# A nanobody against a Fictibacillus SpoVT-AbrB domain protein

The surface this nanobody covers on its target, a SpoVT-AbrB domain-containing protein from Fictibacillus, consists mostly of strands and adjoining loops, with hydrophobic side chains lying among charged ones.

Target sequence: MKIEINKKYCNEKGYFYLPAVWREEFSLQSGQAVQFLVDGENIMISKNQNKPKKRIIGKRGMLTIPHHIRMKLNHKLYRIFILQMEEKILLTPIL

Starting nanobody: EVQLVESGGGVVQPGGSLRLSCVASRIDVSDLFIAWYRQTPGNQRDWLATIYPDDGTNYADSVKGRFTVSRDNAKNTVYLQMNSLRPEDTALYYCRDFVRNYWGQGTLVTVSS

This is the structural model for those sequences.
């Protein structure tokens, strides 16, 4: 099951807020580490397991996109999907 | 588990066209995020195009304007229409469910006079 969040990710800002319901669902509280995988223009975000720490979820669920990823992106705005069964967050470009 | 099977590869002359198919099983293609890749003899797998569940599409610059990805939900199939083919398009072509990381087995395209 996938759910699109009404808000968009703006690459000029470099961050977005993950709603509390999904932070609870995925056990992604403040201080938890996440990892980013880039595939084409898509950004997959998941809980960081036994890997080097990449990014930590900030207060109120702020997720900051790493600069090296932002530099590779060709679009301003991205849709945010919650992939409930996979426990992942997906950013896809608005075309 | 999701299964993806590519077909439609073959030998074609420069300037020709081919349509590749990616048939999904065990899940509706309407729920999938499908991308096409190709692998050249140099062992680098290159992203080409993505189709999203809402039929939005995105393309790599190298194929934009020549390749078109589409979906037929009734046939549970994603297509890659390749036009104006060039010798450098010779590669093994893959489709992938990039959310679940399932790959097809690939279909070979050879562009040669």
């Amino acid at each position: 099951m996938k759910i699109e969040i009404n808000k968009k990710y703006c690459n000029e800002k470099g961050y977005f807020y993950l709603p509390a319901v999904w932070r609870e669902e995925f056990s992604l509280q403040s201080g938890q580490a996440v990892q980013f995988l880039v595939d084409g223009e898509n950004i997959m975000i998941s809980k960081n397991q036994n890997k080097p720490k990449k990014r930590i979820i900030g207060k109120r669920g702020m997720l900051t996109i790493p600069h090296h990823i932002r530099m590779k992106l060709n679009h301003k705005l991205y849709r945010i999907f919650i992939l409930q069964m996979e426990e992942k967050i997906l950013l896809t470009p608005i075309l | 588990e999701v299964q993806l099977v590519e077909s439609g590869g073959g030998v074609v002359q420069p300037g020709g066209s081919l349509r590749l198919s990616c048939v999904a099983s065990r899940i509706d293609v309407s729920d999938l995020f499908i991308a096409w890749y190709r692998q050249t003899p140099g062992n680098q797998r290159d992203w080409l195009a993505t189709i999203y569940p809402d039929d939005g599409t995105n393309y790599a610059d190298s194929v934009k304007g020549r390749f078109t990805v589409s979906r037929d939900n009734a046939k549970n199939t994603v297509y890659l229409q390749m036009n104006s083919l060039r010798p450098e398009d010779t590669a093994l072509y893959y489709c992938r469910d990039f959310v679940r990381n399932y790959w097809g087995q690939g279909t070979l395209v050879t562009v040669s006079s």

Both chains are numbered sequentially, without an antibody numbering scheme. All structures and outcomes here are model predictions, and none is an experimental result.

Initially, the binder's F33, Y52, F98 and V99 supply much of the packing, while its D54, R96 and R100 form salt bridges with target R79, D39 and E86, respectively. Each design is built from and compared with the best so far, called the template.

## CDR3 and CDR2 around target D39, N42 and L95

Q: Can F98I be regarded as beneficial for engaging the target?

A: Yes, it is predicted to be beneficial. In CDR3, F98 rests against target N42 and L90, whereas isoleucine keeps only N42. Lost packing does not explain a gain, though the smaller, branched side chain may fit more comfortably. F98I enters the template.

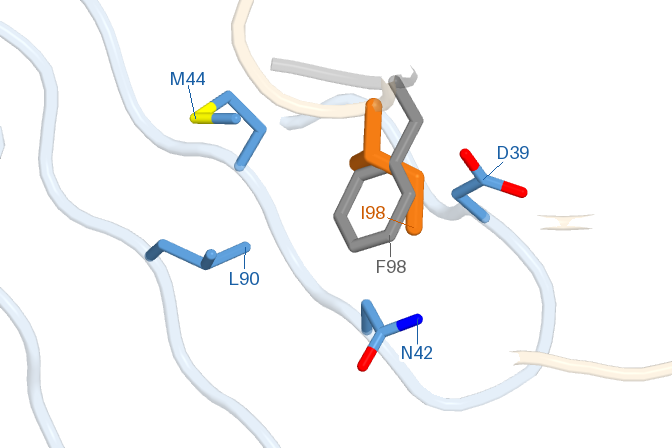
F98I is shown with the old side chain gray, the new one orange, and target D39, N42, M44 and L90 blue. Dashes in these pictures mark polar contacts in a single prediction; the discussion ignores those that don't recur across predictions.

Q: What does T50Q+T57K+R96K do to affinity?

A: It sharply lowers predicted affinity. In the template, CDR2's T50 and T57 graze target N42 and L95, respectively, and R96 pairs with target D39. The variant has no reliable pose, and no single substitution can be blamed.

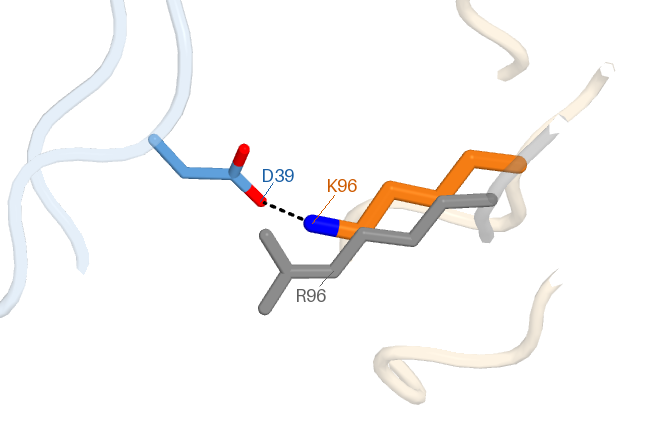
R96K is shown beside target D39.

Q: Would swapping the template for T57F+I98Y improve the binder?

A: No, a large setback is predicted. Aromatic rings replace T57, at the fringe of target L95, and I98, against target N42. Crowding is plausible, but the modelled complex is too uncertain to show it.

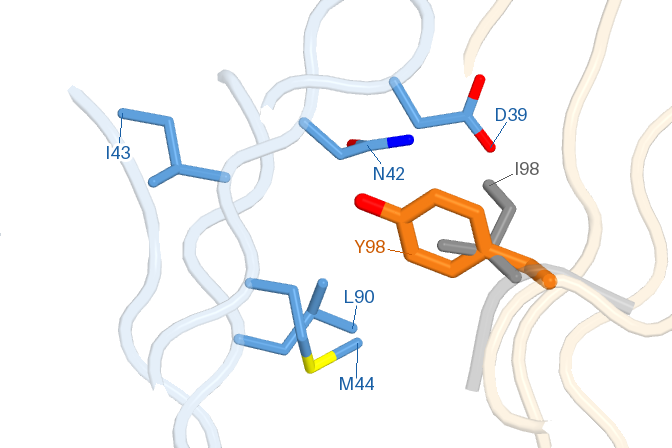
I98Y is shown with target D39, N42, I43, M44 and L90.

## CDR1 and its neighboring loops, from target K2 to L95

Q: Does the D31L variant gain or lose affinity relative to the template?

A: It loses much of its predicted affinity and cannot be placed confidently. CDR1's D31 only brushes target K2, too little contact to explain this. Removing a negative charge near that lysine may cost electrostatic attraction.

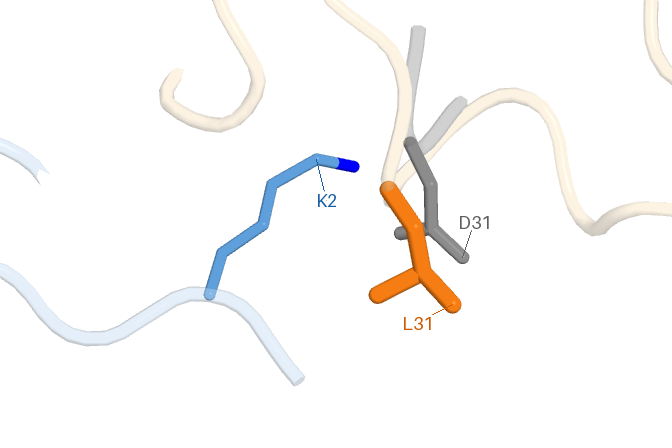
D31L is shown beside target K2.

Q: Can Y52F+P53I be considered beneficial for binding?

A: No, it is predicted to be strongly detrimental, with no dependable pose. CDR2's Y52 hydrogen-bonds to target N42 and packs against N42, T92 and L95, while binder P53 meets target K2. Losing either the tyrosine hydroxyl or the proline's rigidity could matter.

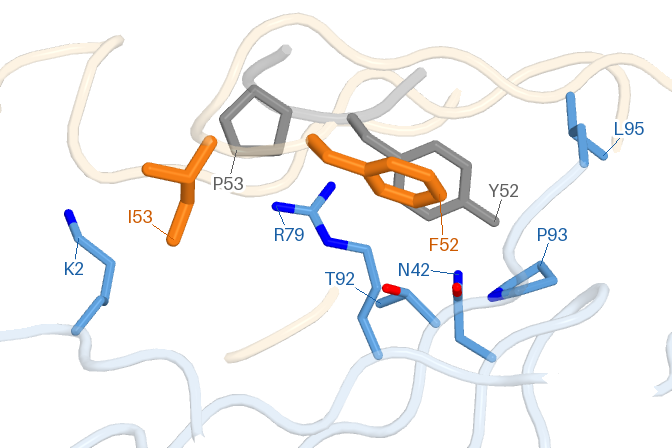
Y52F+P53I is shown with target K2, N42, R79, T92, P93 and L95.

Q: How does N58I+I98A affect affinity?

A: Computed affinity falls steeply. Binder N58 lies against target L95, and I98 against target N42. Isoleucine removes a polar amide and alanine offers little packing surface, but without a credible pose these explanations remain guesses.

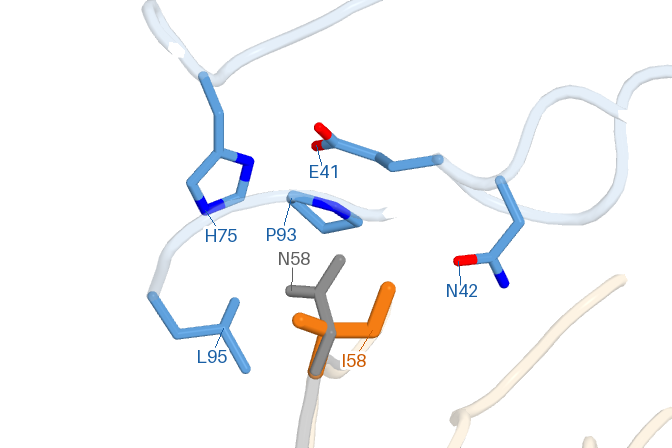
N58I is laid onto the template's pose near target E41, N42, H75, P93 and L95.

Q: Would D31Y+G56I+T57M be an improvement on the template?

A: No, it is a major predicted setback, and its placement is unresolved. The original residues make only glancing contact, D31 with target K2, and G56 and T57 with target L95. The lost charge or added bulk in CDR2 may be responsible.

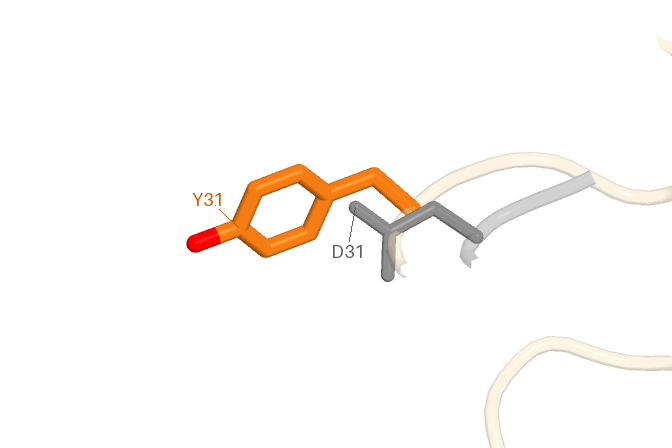
D31Y is shown with no target residue close enough to draw.

Q: Does Y52G+N58L+V99S gain or lose affinity?

A: It is expected to lose heavily, and no convincing complex emerges. Glycine removes the Y52 side chain that meets target N42, T92 and L95, and leucine replaces N58 beside target L95. Serine puts a small polar group where V99 contacts target L83 and E86. Reduced packing is a likely contributor.

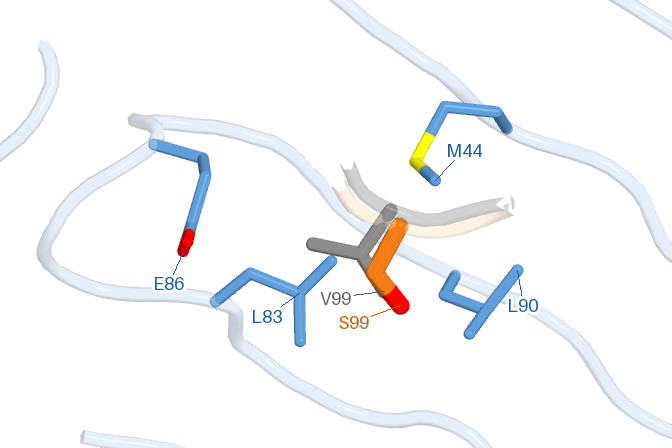
V99S is laid onto the template's pose near target M44, L83, E86 and L90.

Q: Can L32D be regarded as beneficial for engagement?

A: No, it is predicted to be inconsequential. Neither residue at this CDR1 position touches the target consistently. Neighboring D31 gains a salt bridge to target K2 without an evident net benefit, so the template still carries only F98I.

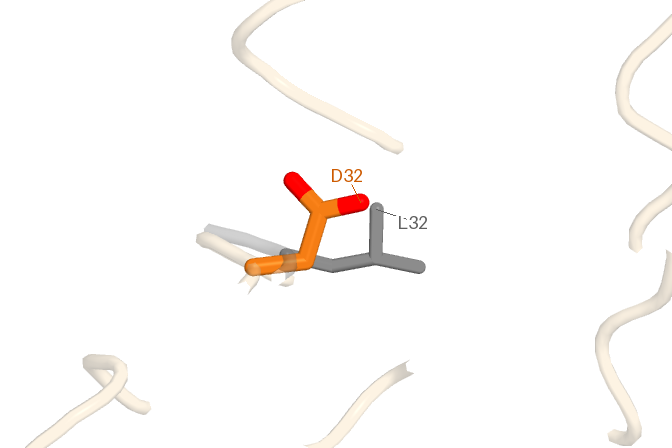
L32D is shown with no target residue within drawing range.

## The binder's loops along target D39 to M44

Q: What does I34M+T57A+R96K do to affinity?

A: It greatly raises predicted affinity. Binder position 34 still has no steady target contact, A57 skims target L95 as threonine does, and K96 preserves the salt bridge to target D39.

The differences appear elsewhere. Binder W47 now packs against target E41, binder N58 hydrogen-bonds to that same glutamate, and V99 gains a backbone hydrogen bond to target K88, while Y52 releases target L95. This suggests a favorable reseating, although no substitution can be credited alone. All three join the template, and R96K, also part of T50Q+T57K+R96K, proves acceptable in this company.

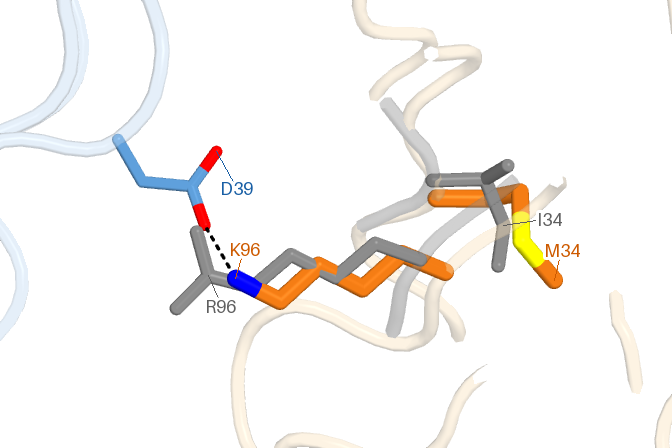
R96K and I34M are shown with target D39.

Q: Would replacing the template with Y52L+N58S+V99P improve the binder?

A: No, the modelled setback is large. L52 retains packing on target T92 but loses both packing and hydrogen bonding with N42. S58 scarcely reaches target E41 and L95, forfeiting another hydrogen bond. P99 keeps target L83, E86 and the backbone bond to K88, but loses M44. Binder F33 also trades target T92 for L83, and I98 leaves target N42. The missing polar contacts plausibly contribute to the decline.

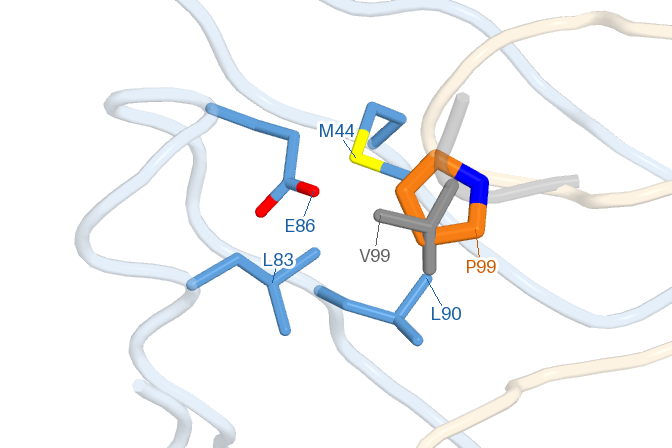
V99P is shown with target M44, L83, E86 and L90.

Q: Does P53E+N58L+I98K gain or lose affinity against the template?

A: It loses substantially in the prediction, with no trustworthy pose. Charges that look complementary replace P53 beside target K2 and I98 beside target D39 and N42, but burying them may be costly. Leucine also cannot reproduce N58's hydrogen bond to target E41.

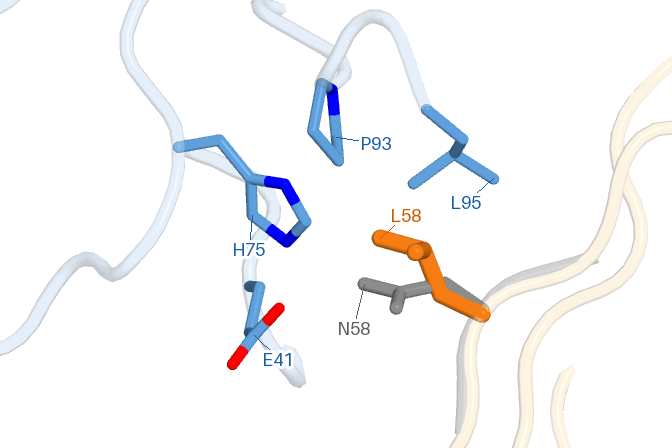
N58L is laid onto the template's pose near target E41, H75, P93 and L95.

## CDR1 and CDR2 at the center and rim

Q: Is V29I+G56S beneficial for engaging the target?

A: Yes, a benefit is predicted. Neither position, in CDR1 and CDR2 respectively, holds a steady target contact before or after, and binder I98 loses its packing against target N42. The contacts do not explain the gain, which may involve loop shape. Both substitutions enter the template.

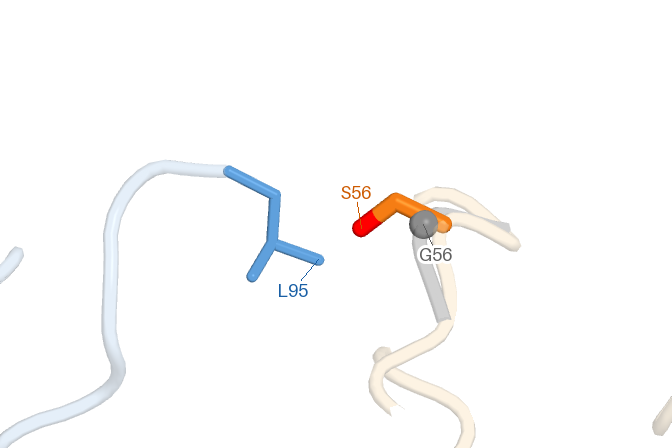
G56S is shown with target L95.

Q: What happens to affinity with F33Q+Y52Q?

A: Predicted affinity drops sharply, leaving the pose uncertain. Binder F33 nestles among target K2, F81, L90 and T92, while Y52 covers target N42 and T92 and hydrogen-bonds to N42. Flexible, polar glutamines probably replace these broad rings poorly.

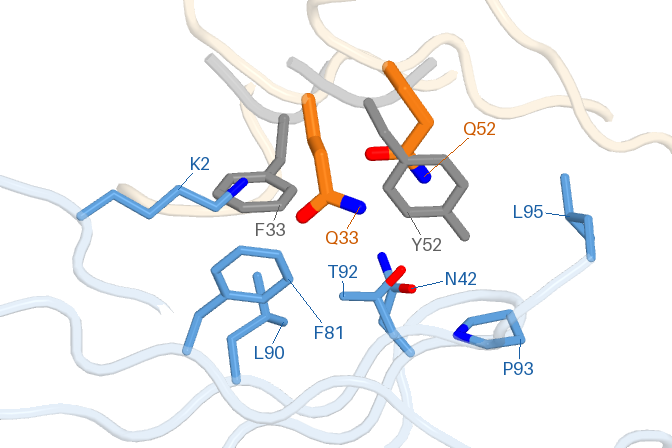
F33Q+Y52Q is shown with target K2, N42, F81, L90, T92, P93 and L95.

Q: Would adopting A35I+N58W+V99E improve on the template?

A: No, a severe setback is computed, without a reliable pose. Bulk is added at A35, just within reach of target D39, and at N58, which engages target E41 and L95. V99E brings a negative charge toward target M44, L83 and E86, where burial or repulsion could hurt.

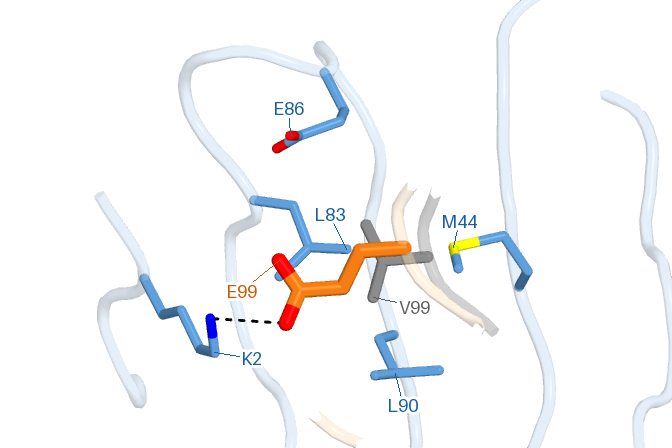
V99E is shown with target K2, M44, L83, E86 and L90.

Q: Does S56L+N58K gain or lose affinity?

A: It loses a great deal of predicted affinity. Binder S56 has no steady contact, and leucine merely grazes target R79 and P93. K58 packs against target P93 and L95 but gives up the hydrogen bond to E41, forming no salt bridge in exchange. That loss may outweigh the extra packing, though the substitutions are not tested separately.

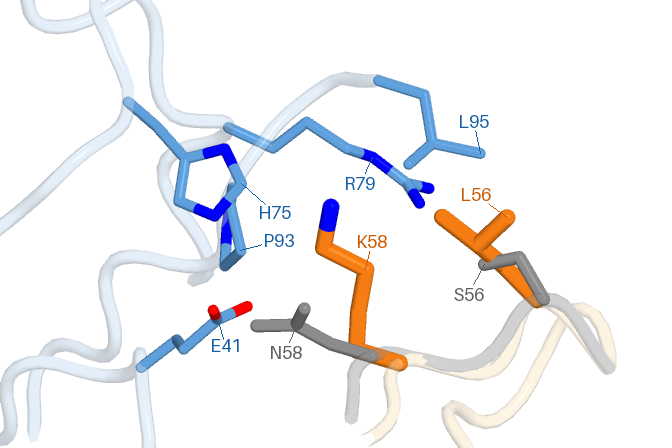
S56L+N58K is shown with target E41, H75, R79, P93 and L95.

## The whole interface

The best design carries V29I+I34M+G56S+T57A+R96K+F98I. Its interface is confidently modelled, and it is predicted to bind far better than the starting nanobody.

Final sequence: EVQLVESGGGVVQPGGSLRLSCVASRIDISDLFMAWYRQTPGNQRDWLATIYPDDSANYADSVKGRFTVSRDNAKNTVYLQMNSLRPEDTALYYCKDIVRNYWGQGTLVTVSS

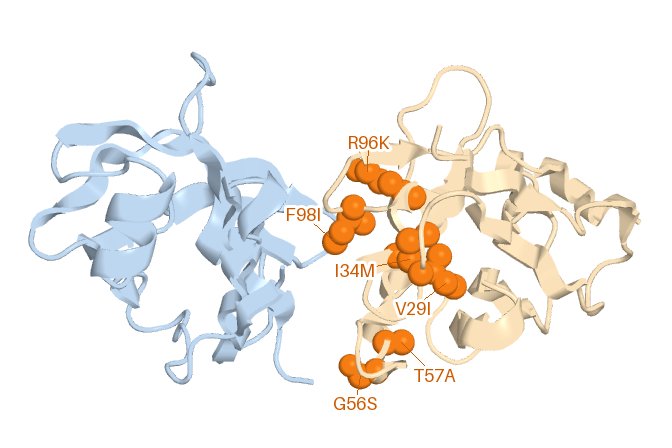
The final complex shows the target in pale blue, the binder in pale orange, and side chains differing from the start as orange spheres.

The predictions favor aromatic binder residues at the center: F33 against target F81 and L90, and Y52 with its hydrogen bond to target N42. In CDR3 they favor compact, branched hydrophobic residues, with I98 against target D39 and V99 against target M44, L83 and E86.

Around these, the favored design matches charges: binder D31, D54, K96 and R100 pair with target K2, R79, D39 and E86, respectively. Binder N58 offers an amide to target E41, while framework Y37 hydrogen-bonds to target D39 and W47 covers target G40 and E41.

The clearest thing to avoid is leucine in place of binder D31. The predictions also disfavor replacing F33, Y52, P53, N58 or V99, although that evidence comes entirely from combined substitutions. They leave more room for modest changes at positions with little direct contact, provided the central packing and polar partners are preserved.